Minibinder design against a VRR-NUC domain-containing protein from Pleionea sediminis

The target is a VRR-NUC domain-containing protein from Pleionea sediminis; the sequence used may be one domain of it. The binder is a 91-residue minibinder.

Target sequence: VIMPLKPKKRKRNIEDTHQRAVINWSRLIKLPSSKLFEPNTTLFDYLFHVPNGGGRSKAEAGILKSLGVKAGVSDLVLAIPTTEYSGLYLEMKPPKLYPSRVSETQKQWKERMNRVGYFCDIAYGSIQAQKIIADYLREHVWIRGGDNRVGSH

Starting binder sequence: MTKEDKEKMKLGEEIIDFADENASKEEDDDYYIEGAVIREDDGTVSLIVNILVDRKSDGKRIKKLILEKFGKRISQFDNVNIYVTYDHEDD

The two are predicted to dock like this:
Amino acid sequence: VIMPLKPKKRKRNIEDTHQRAVINWSRLIKLPSSKLFEPNTTLFDYLFHVPNGGGRSKAEAGILKSLGVKAGVSDLVLAIPTTEYSGLYLEMKPPKLYPSRVSETQKQWKERMNRVGYFCDIAYGSIQAQKIIADYLREHVWIRGGDNRVGSH
Amino acid sequence: MTKEDKEKMKLGEEIIDFADENASKEEDDDYYIEGAVIREDDGTVSLIVNILVDRKSDGKRIKKLILEKFGKRISQFDNVNIYVTYDHEDD
């Protein structure tokens, strides 16, 4: 259960801030030693961003679409399969105290990915994202007696 | 929410407020400080704080101040994770 505290800020654009926090956090999280992971492997080695948007020219957007860029694909991918899921897709939104919406293409992507065996979800803020990813690894990763704990001190 | 959880939430709010009061050295400083108290299924209770700043040194400073001010009191949590995210190095 996540019990959020009141956030504090000064002058900020929050769109990329929470995703950057998740990425920085992933560099600090060592994956359990096992036959699956080389020593000193971190979560960051398997977590990556799908760059689906931005201020591109119309010509660039058309080229990328012709190369297979797809609307609604989640912001983050965790490329670690489990016994139950082929991987994780995570859409990043700001914390719920800030306005946001989930587009129809994002909803369709989530439904399609879940139907075919991916864990696909939406995170509202970096803390929720961190917990979703940590829970995914702790509860679903194929580990032969390993410990999937999240966080470092 | 239990009575114990409310007490931990109060401490968490004090920590966030303190970080906010000490976050800015300049009027133009940009920051975002968030946190949560997390109760796991096994009953462990953790504090997470995310400090998002422009410069790495500002994030390190705020984290150090929190640990100095609250060091004994944060032992109420089973785990305390204070993460710093920065926009750029300040070599």
């Amino acid at each position: 259960v996540i019990m959020p505290l009141k956030p504090k800020k000064r002058k900020r654009n929050i769109e990329d801030t929470h995703q950057r926090a998740v990425i920085n956090w992933s560099r600090l999280i060592k994956l359990p030693s096992s036959k699956l992971f080389e020593p000193n492997t971190t979560l960051f080695d398997y977590l990556f961003h799908v760059p689906n948007g931005g201020g591109r020219s119309k010509a660039e957007a058309g080229i990328l679409k012709s190369l297979g860029v797809k609307a609604g694909v989640s912001d983050l991918v965790l490329a670690i399969p489990t016994t139950e899921y082929s991987g994780l897709y995570l859409e990043m939104k700001p914390p719920k105290l800030y306005p946001s919406r989930v587009s129809e293409t994002q909803k369709q992507w989530k439904e399609r990915m879940n139907r075919v065996g991916y864990f696909c979800d939406i995170a509202y803020g970096s803390i929720q994202a961190q917990k979703i990813i940590a829970d995914y690894l702790r509860e679903h990763v194929w580990i032969r007696g390993g410990d999937n704990r999240v966080g470092s001190h | 929410m239990t009575k114990e959880d409310k007490e931990k939430m109060k401490l968490g709010e004090e920590i966030i407020d303190f970080a906010d009061e000490n976050a800015s050295k300049e009027e133009d400083d940009d920051y975002y400080i968030e946190g949560a108290v997390i109760r796991e299924d096994d009953g462990t209770v953790s504090l997470i704080v995310n400090i998002l700043v422009d410069r790495k040194s500002d994030g390190k400073r705020i984290k150090k101040l929190i640990l100095e001010k609250f060091g004994k009191r944060i032992s109420q949590f089973d785990n305390v994770n204070i993460y710093v995210t920065y926009d750029h190095e300040d070599d």

The structures described here are computed models, and the verdicts on binding are predictions too; nothing was measured in the laboratory.

In the starting model, the binder faced the first thirteen residues of the target, a stretch rich in lysine and arginine (K8, K9, R10, K11, R12), and two target helices, one around T17 to L28 and one around S126 to D135. Binder strand 1 (Y31 to E40) ran along the target's first strand, with backbone hydrogen bonds from Y31, I33, G35, V37 and R39 to R10, K8, L5, M3 and V1. Binder helix 1 lay over M3, L5 and K8, where D17 formed a salt bridge with K8. Strands 2 and 3 reached the target helices through I48, N50, L52, Y83 and T85. In each trial, changes were made to the best design so far, called the template.

Trial 1. The changes were D5M/D17W/I38Y/T85N. In the template, D5 on helix 1 touched M3, D17 held its salt bridge with K8, I38 on strand 1 lay against K131, and T85 on strand 3 lay against R20 and N24. The result was a much poorer predicted binder, and the template stayed as it was. The model gave no reliable placement for the new side chains, so their contacts can't be read. One likely factor is that tryptophan at 17 has no negative charge to offer K8, but four changes came together and the blame can't be divided.

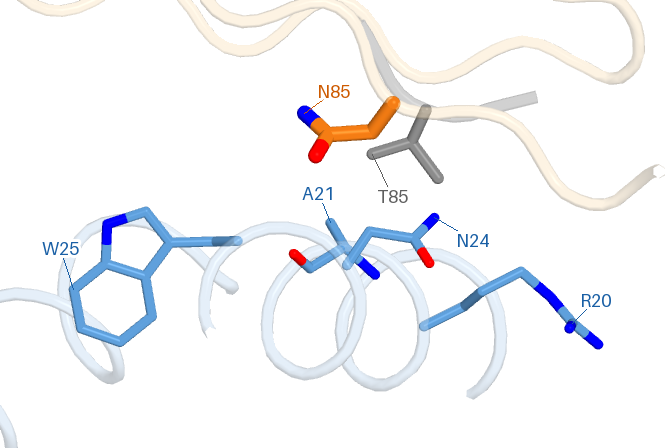
Close-up of T85N near target residues R20, A21, N24 and W25, with the old side chain in gray, the new one in orange and the target in blue. Each close-up shows one of several predicted models, with close polar atoms joined by dashes; the discussion ignores those that don't recur across predictions.

Trial 2. The changes were D5L/E34D/A36V/T85M. D5 touched M3, and T85 touched R20 and N24. On strand 1, E34 made a hydrogen bond to S126 and lay against I127, which A36 also touched. Predicted affinity was lower, and the template was kept. L5 still met M3, and M85 met A21 and N24. V36 gained I2 and P4 while keeping I127, so extra contact did not bring a better prediction. D34 lost both S126 and I127 and met P7 instead, perhaps because aspartate is shorter than glutamate. The group can't be separated further.

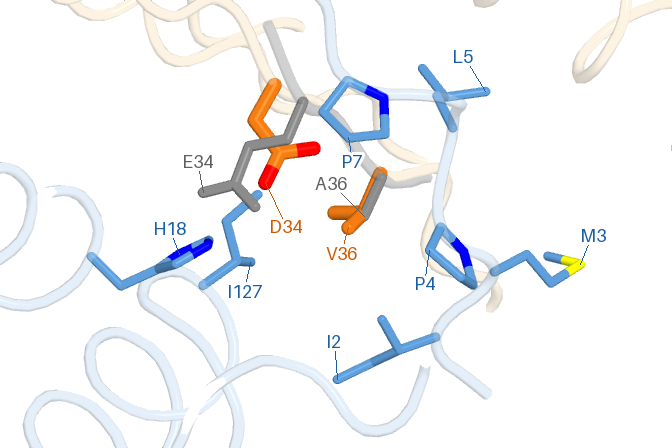
Close-up of A36V and E34D near target residues I2, M3, P4, L5, P7, H18 and I127.

Trial 3. The single change was D78S, in a binder loop where D78 had no lasting contact with the target. Predicted affinity was essentially unchanged, and the template remained. S78 had no lasting contact either, which fits the flat result.

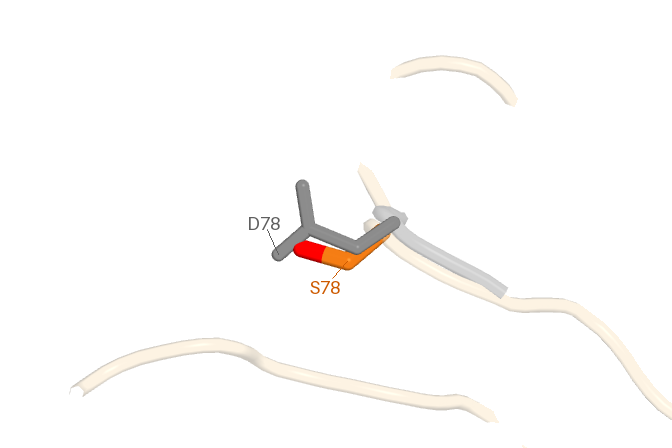
Close-up of D78S, with no target residue close enough to be drawn.

Trial 4. The changes were E26R/V37I/R39E/N50F. E26 only grazed R10. V37 paired with M3 through its backbone and also lay against it, R39 paired with V1 through its backbone, and N50 on strand 2 hydrogen-bonded to S126 and Q130. The combination was strongly disfavored by the calculation, so the template did not move. No new contacts could be read with confidence. Phenylalanine at 50 can't replace asparagine's side-chain hydrogen bonds, which may be part of the reason, though the other three changes could matter as much.

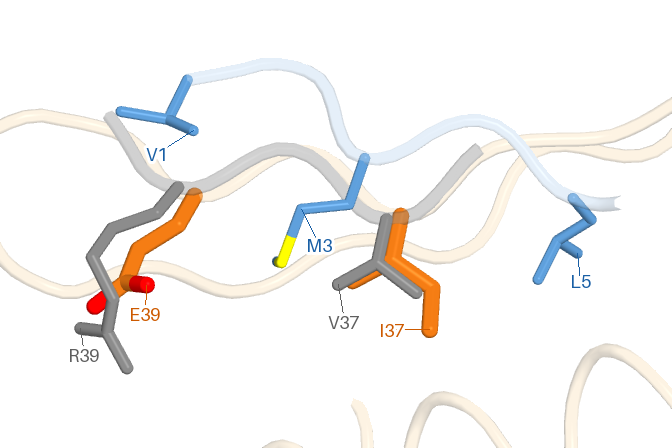
Close-up of V37I and R39E near target residues V1, M3 and L5.

Trial 5. The changes were D5E/M9K/E26D/K72D. D5 touched M3, M9 touched M3 and L5, E26 grazed R10, and K72 on helix 2 touched nothing lastingly. The modelled interface came out about level with the template, which was retained. E5 had no lasting contact and K9 only brushed P4 and L5. The backbone of D26 took up a hydrogen bond to R10 as that of E27 lost one, and D72 stayed clear of the target. This even exchange at R10 may help explain the small net effect.

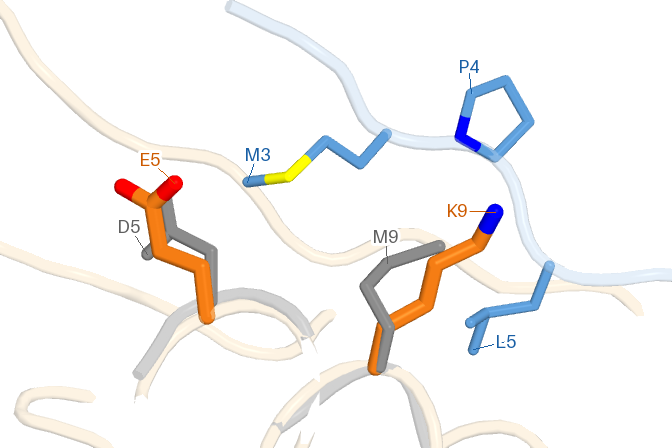
Close-up of M9K and D5E near target residues M3, P4 and L5.

Trial 6. The changes were M9I/D20N/D30E/I38G. M9 touched M3 and L5, D20 lay against K8, D30 touched K11 and R12 with a salt bridge to R12, and I38 lay against K131. The calculation returned a poorer predicted binder, and the template was unchanged. The whole binder shifted on the target. I9 grazed R144, G38 grazed W142, N20 had no lasting contact, and E30 kept K11 but lost R12. Y32, N50 and L52 found new neighbors in P95, I127 and H18, while D5 and E13 let go of the target's first strand region. The loss of a negative charge at 20, beside K8, may have contributed, but the shift blurs any single cause.

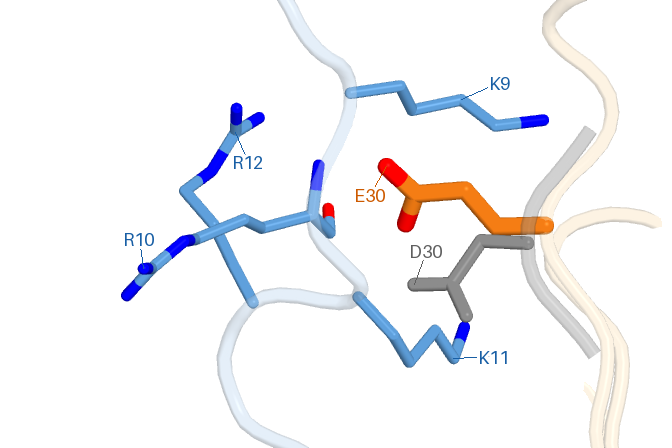
Close-up of D30E near target residues K9, R10, K11 and R12, with the old binder laid onto the new pose.

Trial 7. The single change was K63E, on helix 2, where K63 had no lasting target contact. The prediction hardly moved, and the template carried on. E63 was equally free of the target, so reversing the charge there had little to act on.

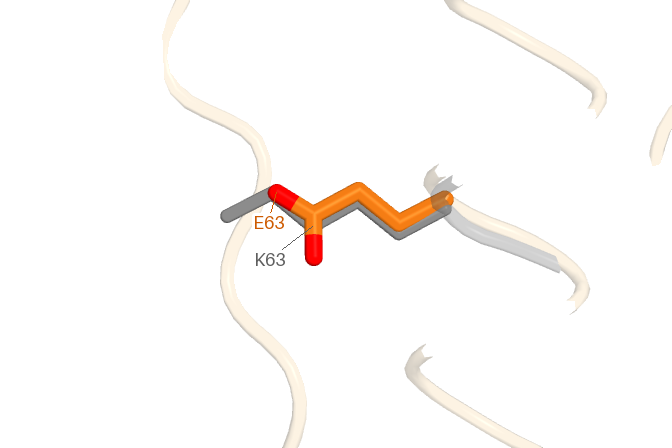
Close-up of K63E, with no target residue close enough to be drawn.

Trial 8. The changes were D5E/M9K/D54N/K63E. D5 touched M3, M9 touched M3 and L5, and neither D54, in a loop, nor K63 had a lasting contact. This was a better predicted binder, and all four changes were carried into a new template. E5 grazed M3, K9 grazed P4 and L5, N54 grazed R12, and E63 touched nothing lastingly. Around R10, backbone hydrogen bonds from K25 and D29 appeared while those of S24 and E27 went. These contacts are too light to explain the gain. D5E/M9K had been neutral beside two other changes, K63E neutral alone, and D54N was never tried alone, so the credit stays with the group.

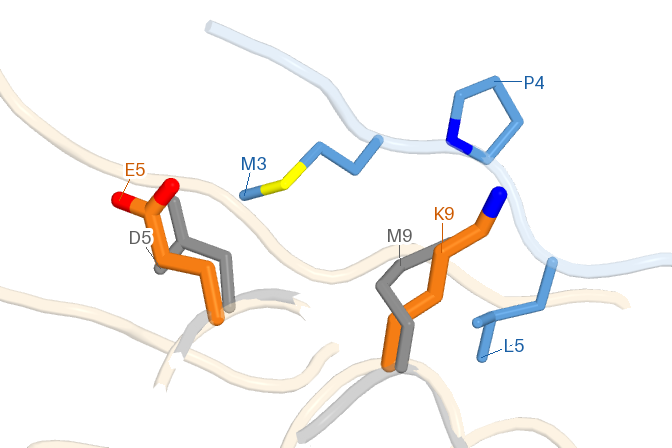
Close-up of M9K and D5E near target residues M3, P4 and L5 in the four-change design.

Trial 9. The single change was D78S again, now on the new template, where D78 still had no lasting contact. Predicted affinity increased, and S78 joined the template. S78 now lay against G146, K9 settled on L5, E27 regained its backbone hydrogen bond to R10, and I48 reached Q130, while M1 and E13 lost their contacts. A small, uncharged serine may sit more easily beside G146 than aspartate. Why the same change had been neutral on the starting design is not settled by the contacts.

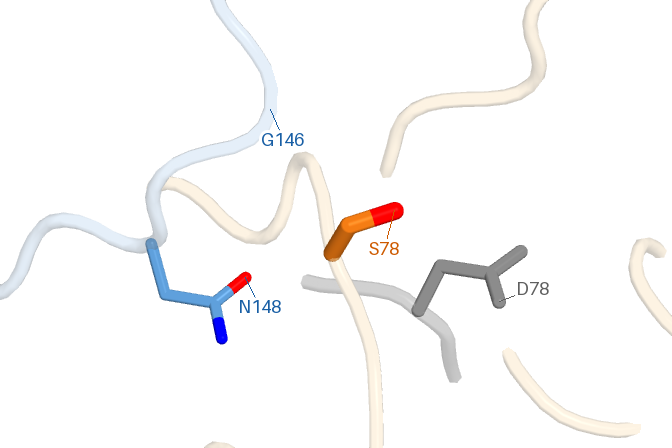
Close-up of D78S near target residues G146 and N148.

Trial 10. The changes were D30E/I33E/A36V/R39Y. D30 touched K11 and R12, I33 paired with K8 through its backbone and lay against it, A36 touched I127, and R39 paired with V1 through its backbone. The modelled interface deteriorated badly, and the template was left alone. E30 formed salt bridges with R12 and R20, V36 spread over I2, M3, P4 and I127, and Y39 kept its pairing while touching V1 and M3. E33 still touched K8 but lost the backbone pairing, a plausible weakness in a group that otherwise gained contacts.

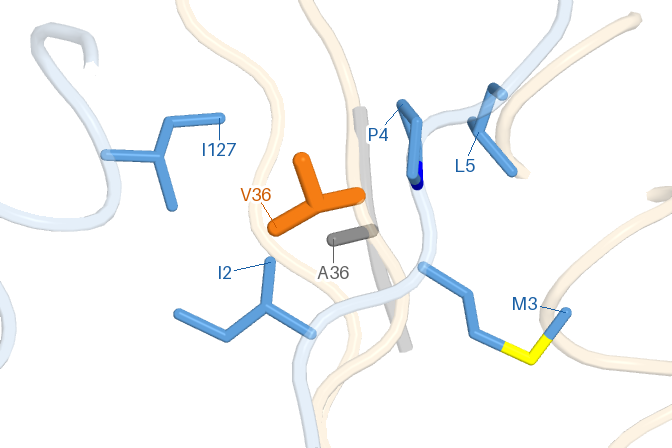
Close-up of A36V near target residues I2, M3, P4, L5 and I127.

Trial 11. The single change was R39L. R39 paired with V1 through its backbone, and its side chain had no lasting contact. Predicted affinity was much lower, and R39 stayed in the template. L39 kept the pairing and added contact with M3, while E13 regained L5 and K6. The contacts therefore don't explain the size of the drop; loss of the positive charge is one possible reason.

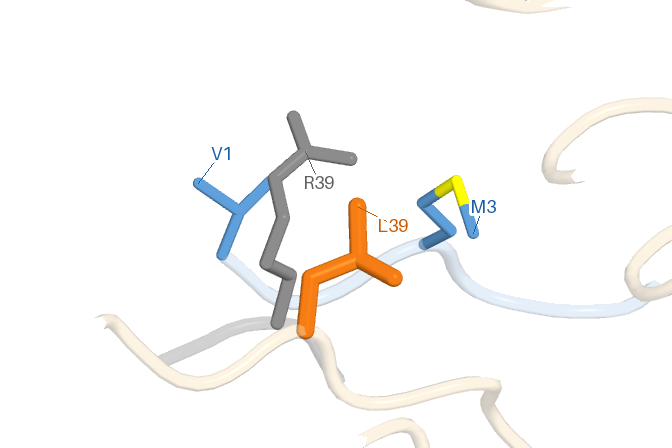
Close-up of R39L near target residues V1 and M3.

Trial 12. The changes were E63K/I66V/S75N/S78D. In the current template, E63 lay against G151 and S152 with a hydrogen bond to S152, I66 touched nothing lastingly, S75 grazed N148, and S78 lay against G146. The set was disfavored by the calculation, and the template held. None of the four new residues kept a lasting target contact. Losing the E63 and S78 contacts together is a reasonable explanation, though their shares are unknown.

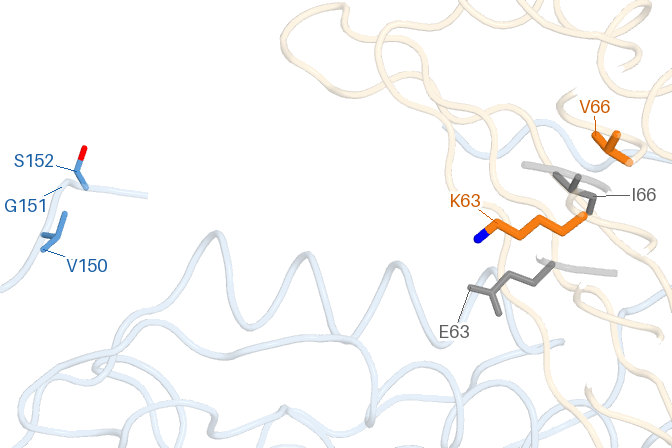
Close-up of E63K and I66V near target residues V150, G151 and S152.

Trial 13. The single change was R39Q, at the strand position paired with V1. It gave a poorer predicted binder, and the template was not altered. Q39 kept the backbone pairing, and E13 regained L5 and K6, but E5 lost M3 and K9 lost L5. Glutamine is polar yet uncharged, so the missing positive charge may again matter, although no lasting side-chain contact shows it.

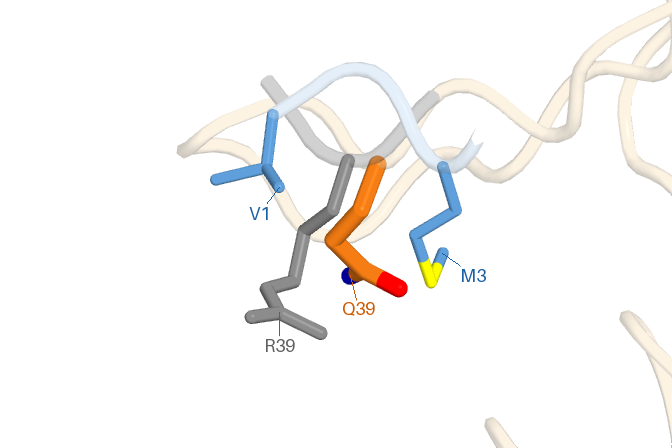
Close-up of R39Q near target residues V1 and M3.

Trial 14. The single change was G35W. G35, in the middle of strand 1, paired with L5 through its backbone. The change was heavily disfavored by the calculation, so glycine remained in the template. W35 lay against I2 and P4, but the pairing with L5 was gone, as were the contacts of E5, K9 and I16 with the target. The likely reason is size: a large ring took the place of a residue with no side chain.

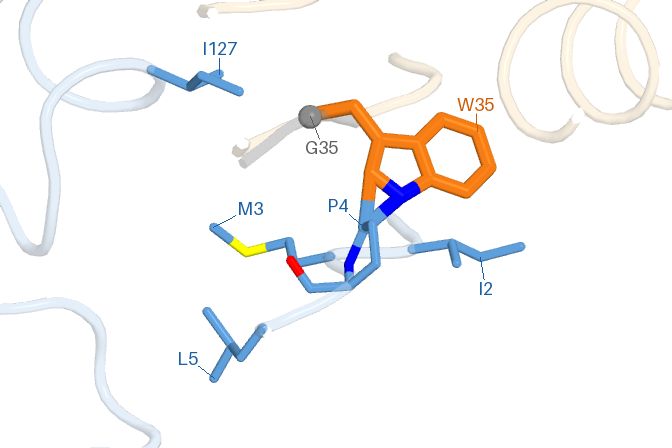
Close-up of G35W near target residues I2, M3, P4, L5 and I127.

Trial 15. The changes were S24D/Y31F/N50L/E63K. S24 grazed R10, Y31 lay against K9 and R10 and paired with R10 through its backbone, N50 hydrogen-bonded to S126 and Q130, and E63 held G151 and S152. Predicted affinity fell sharply, and the template stood. F31 kept its pairing, D24 touched nothing lastingly, and K63 still lay against V150, G151 and S152 but without the hydrogen bond. L50 met only A21; a nonpolar side chain can't make asparagine's hydrogen bonds, which may account for part of the fall.

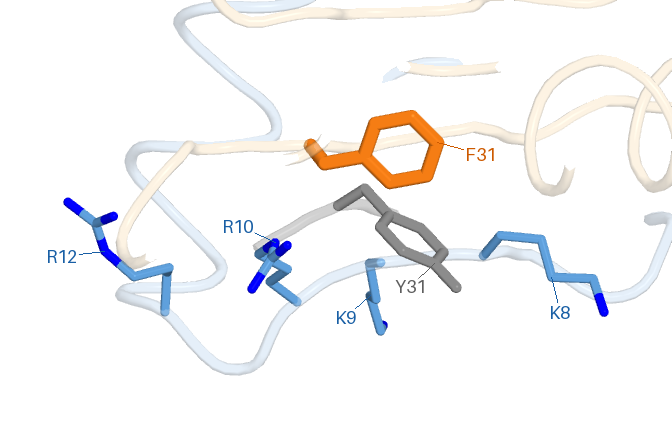
Close-up of Y31F near target residues K8, K9, R10 and R12.

Trial 16. The single change was F77H, in the loop before strand 3, where F77 made a backbone hydrogen bond to N148. The calculation saw next to no difference, and the template kept F77. H77 made the same backbone bond, which suggests that the side chain matters little here.

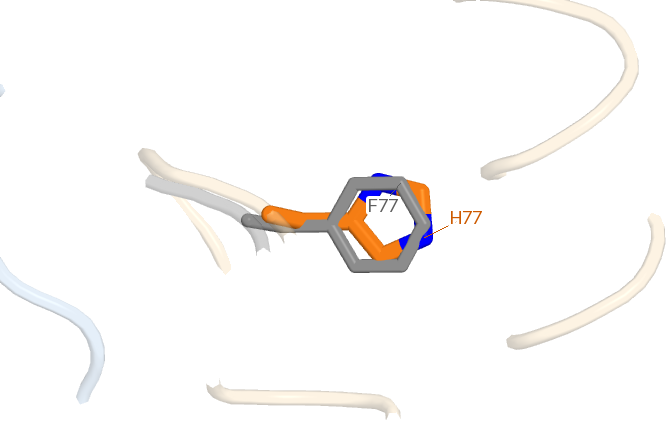
Close-up of F77H, with no target residue close enough to be drawn.

Final binder sequence: MTKEEKEKKKLGEEIIDFADENASKEEDDDYYIEGAVIREDDGTVSLIVNILVNRKSDGKRIEKLILEKFGKRISQFSNVNIYVTYDHEDD

The best design overall was the one from trial 9, carrying D5E/M9K/D54N/K63E/D78S. It was a far better predicted binder than the starting design, with a confidently modelled interface. Besides the first strand, it engaged the target's last stretch, from G146 to H153, through helix 2, the loop at 77 to 79, and strand 3.

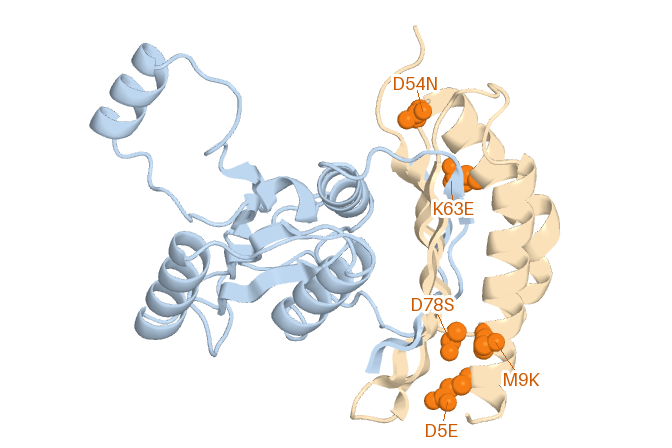
The whole final complex, with the target in pale blue, the binder in pale orange and the side chains that differ from the start as orange spheres.

What this target wants from a binder, as far as the predictions favor anything, is a strand that pairs with V1 to R10. In that strand, position 35 favored glycine, and tryptophan there cost the pairing with L5. Position 39 favored arginine: leucine and glutamine were each poorer alone, and glutamate and tyrosine appeared only in poor groups. Small alanine at 36 is the safer choice, since valine came with two poor groups despite its added contacts.

Next to the basic stretch, acidic side chains suit K8 and R12. D17 and D20 serve K8, and the groups that replaced them did poorly. D30 serves K11 and R12, and even glutamate there appeared only in poor groups. At the helix around S126, asparagine at 50 and glutamate at 34 offer hydrogen bonds; nonpolar replacements at 50 and the shorter aspartate at 34 came with poorer predictions, always in company.

Toward the target's end, serine at 78 was favored once the other four changes were in place, and glutamate at 63 makes a hydrogen bond to S152 in the final model, though its own share of the gain is unproven. Positions 5 and 9 accepted glutamate and lysine, and 77 accepted histidine. The main things to avoid are bulk at 35, loss of arginine at 39, and judging a change by its number of contacts alone.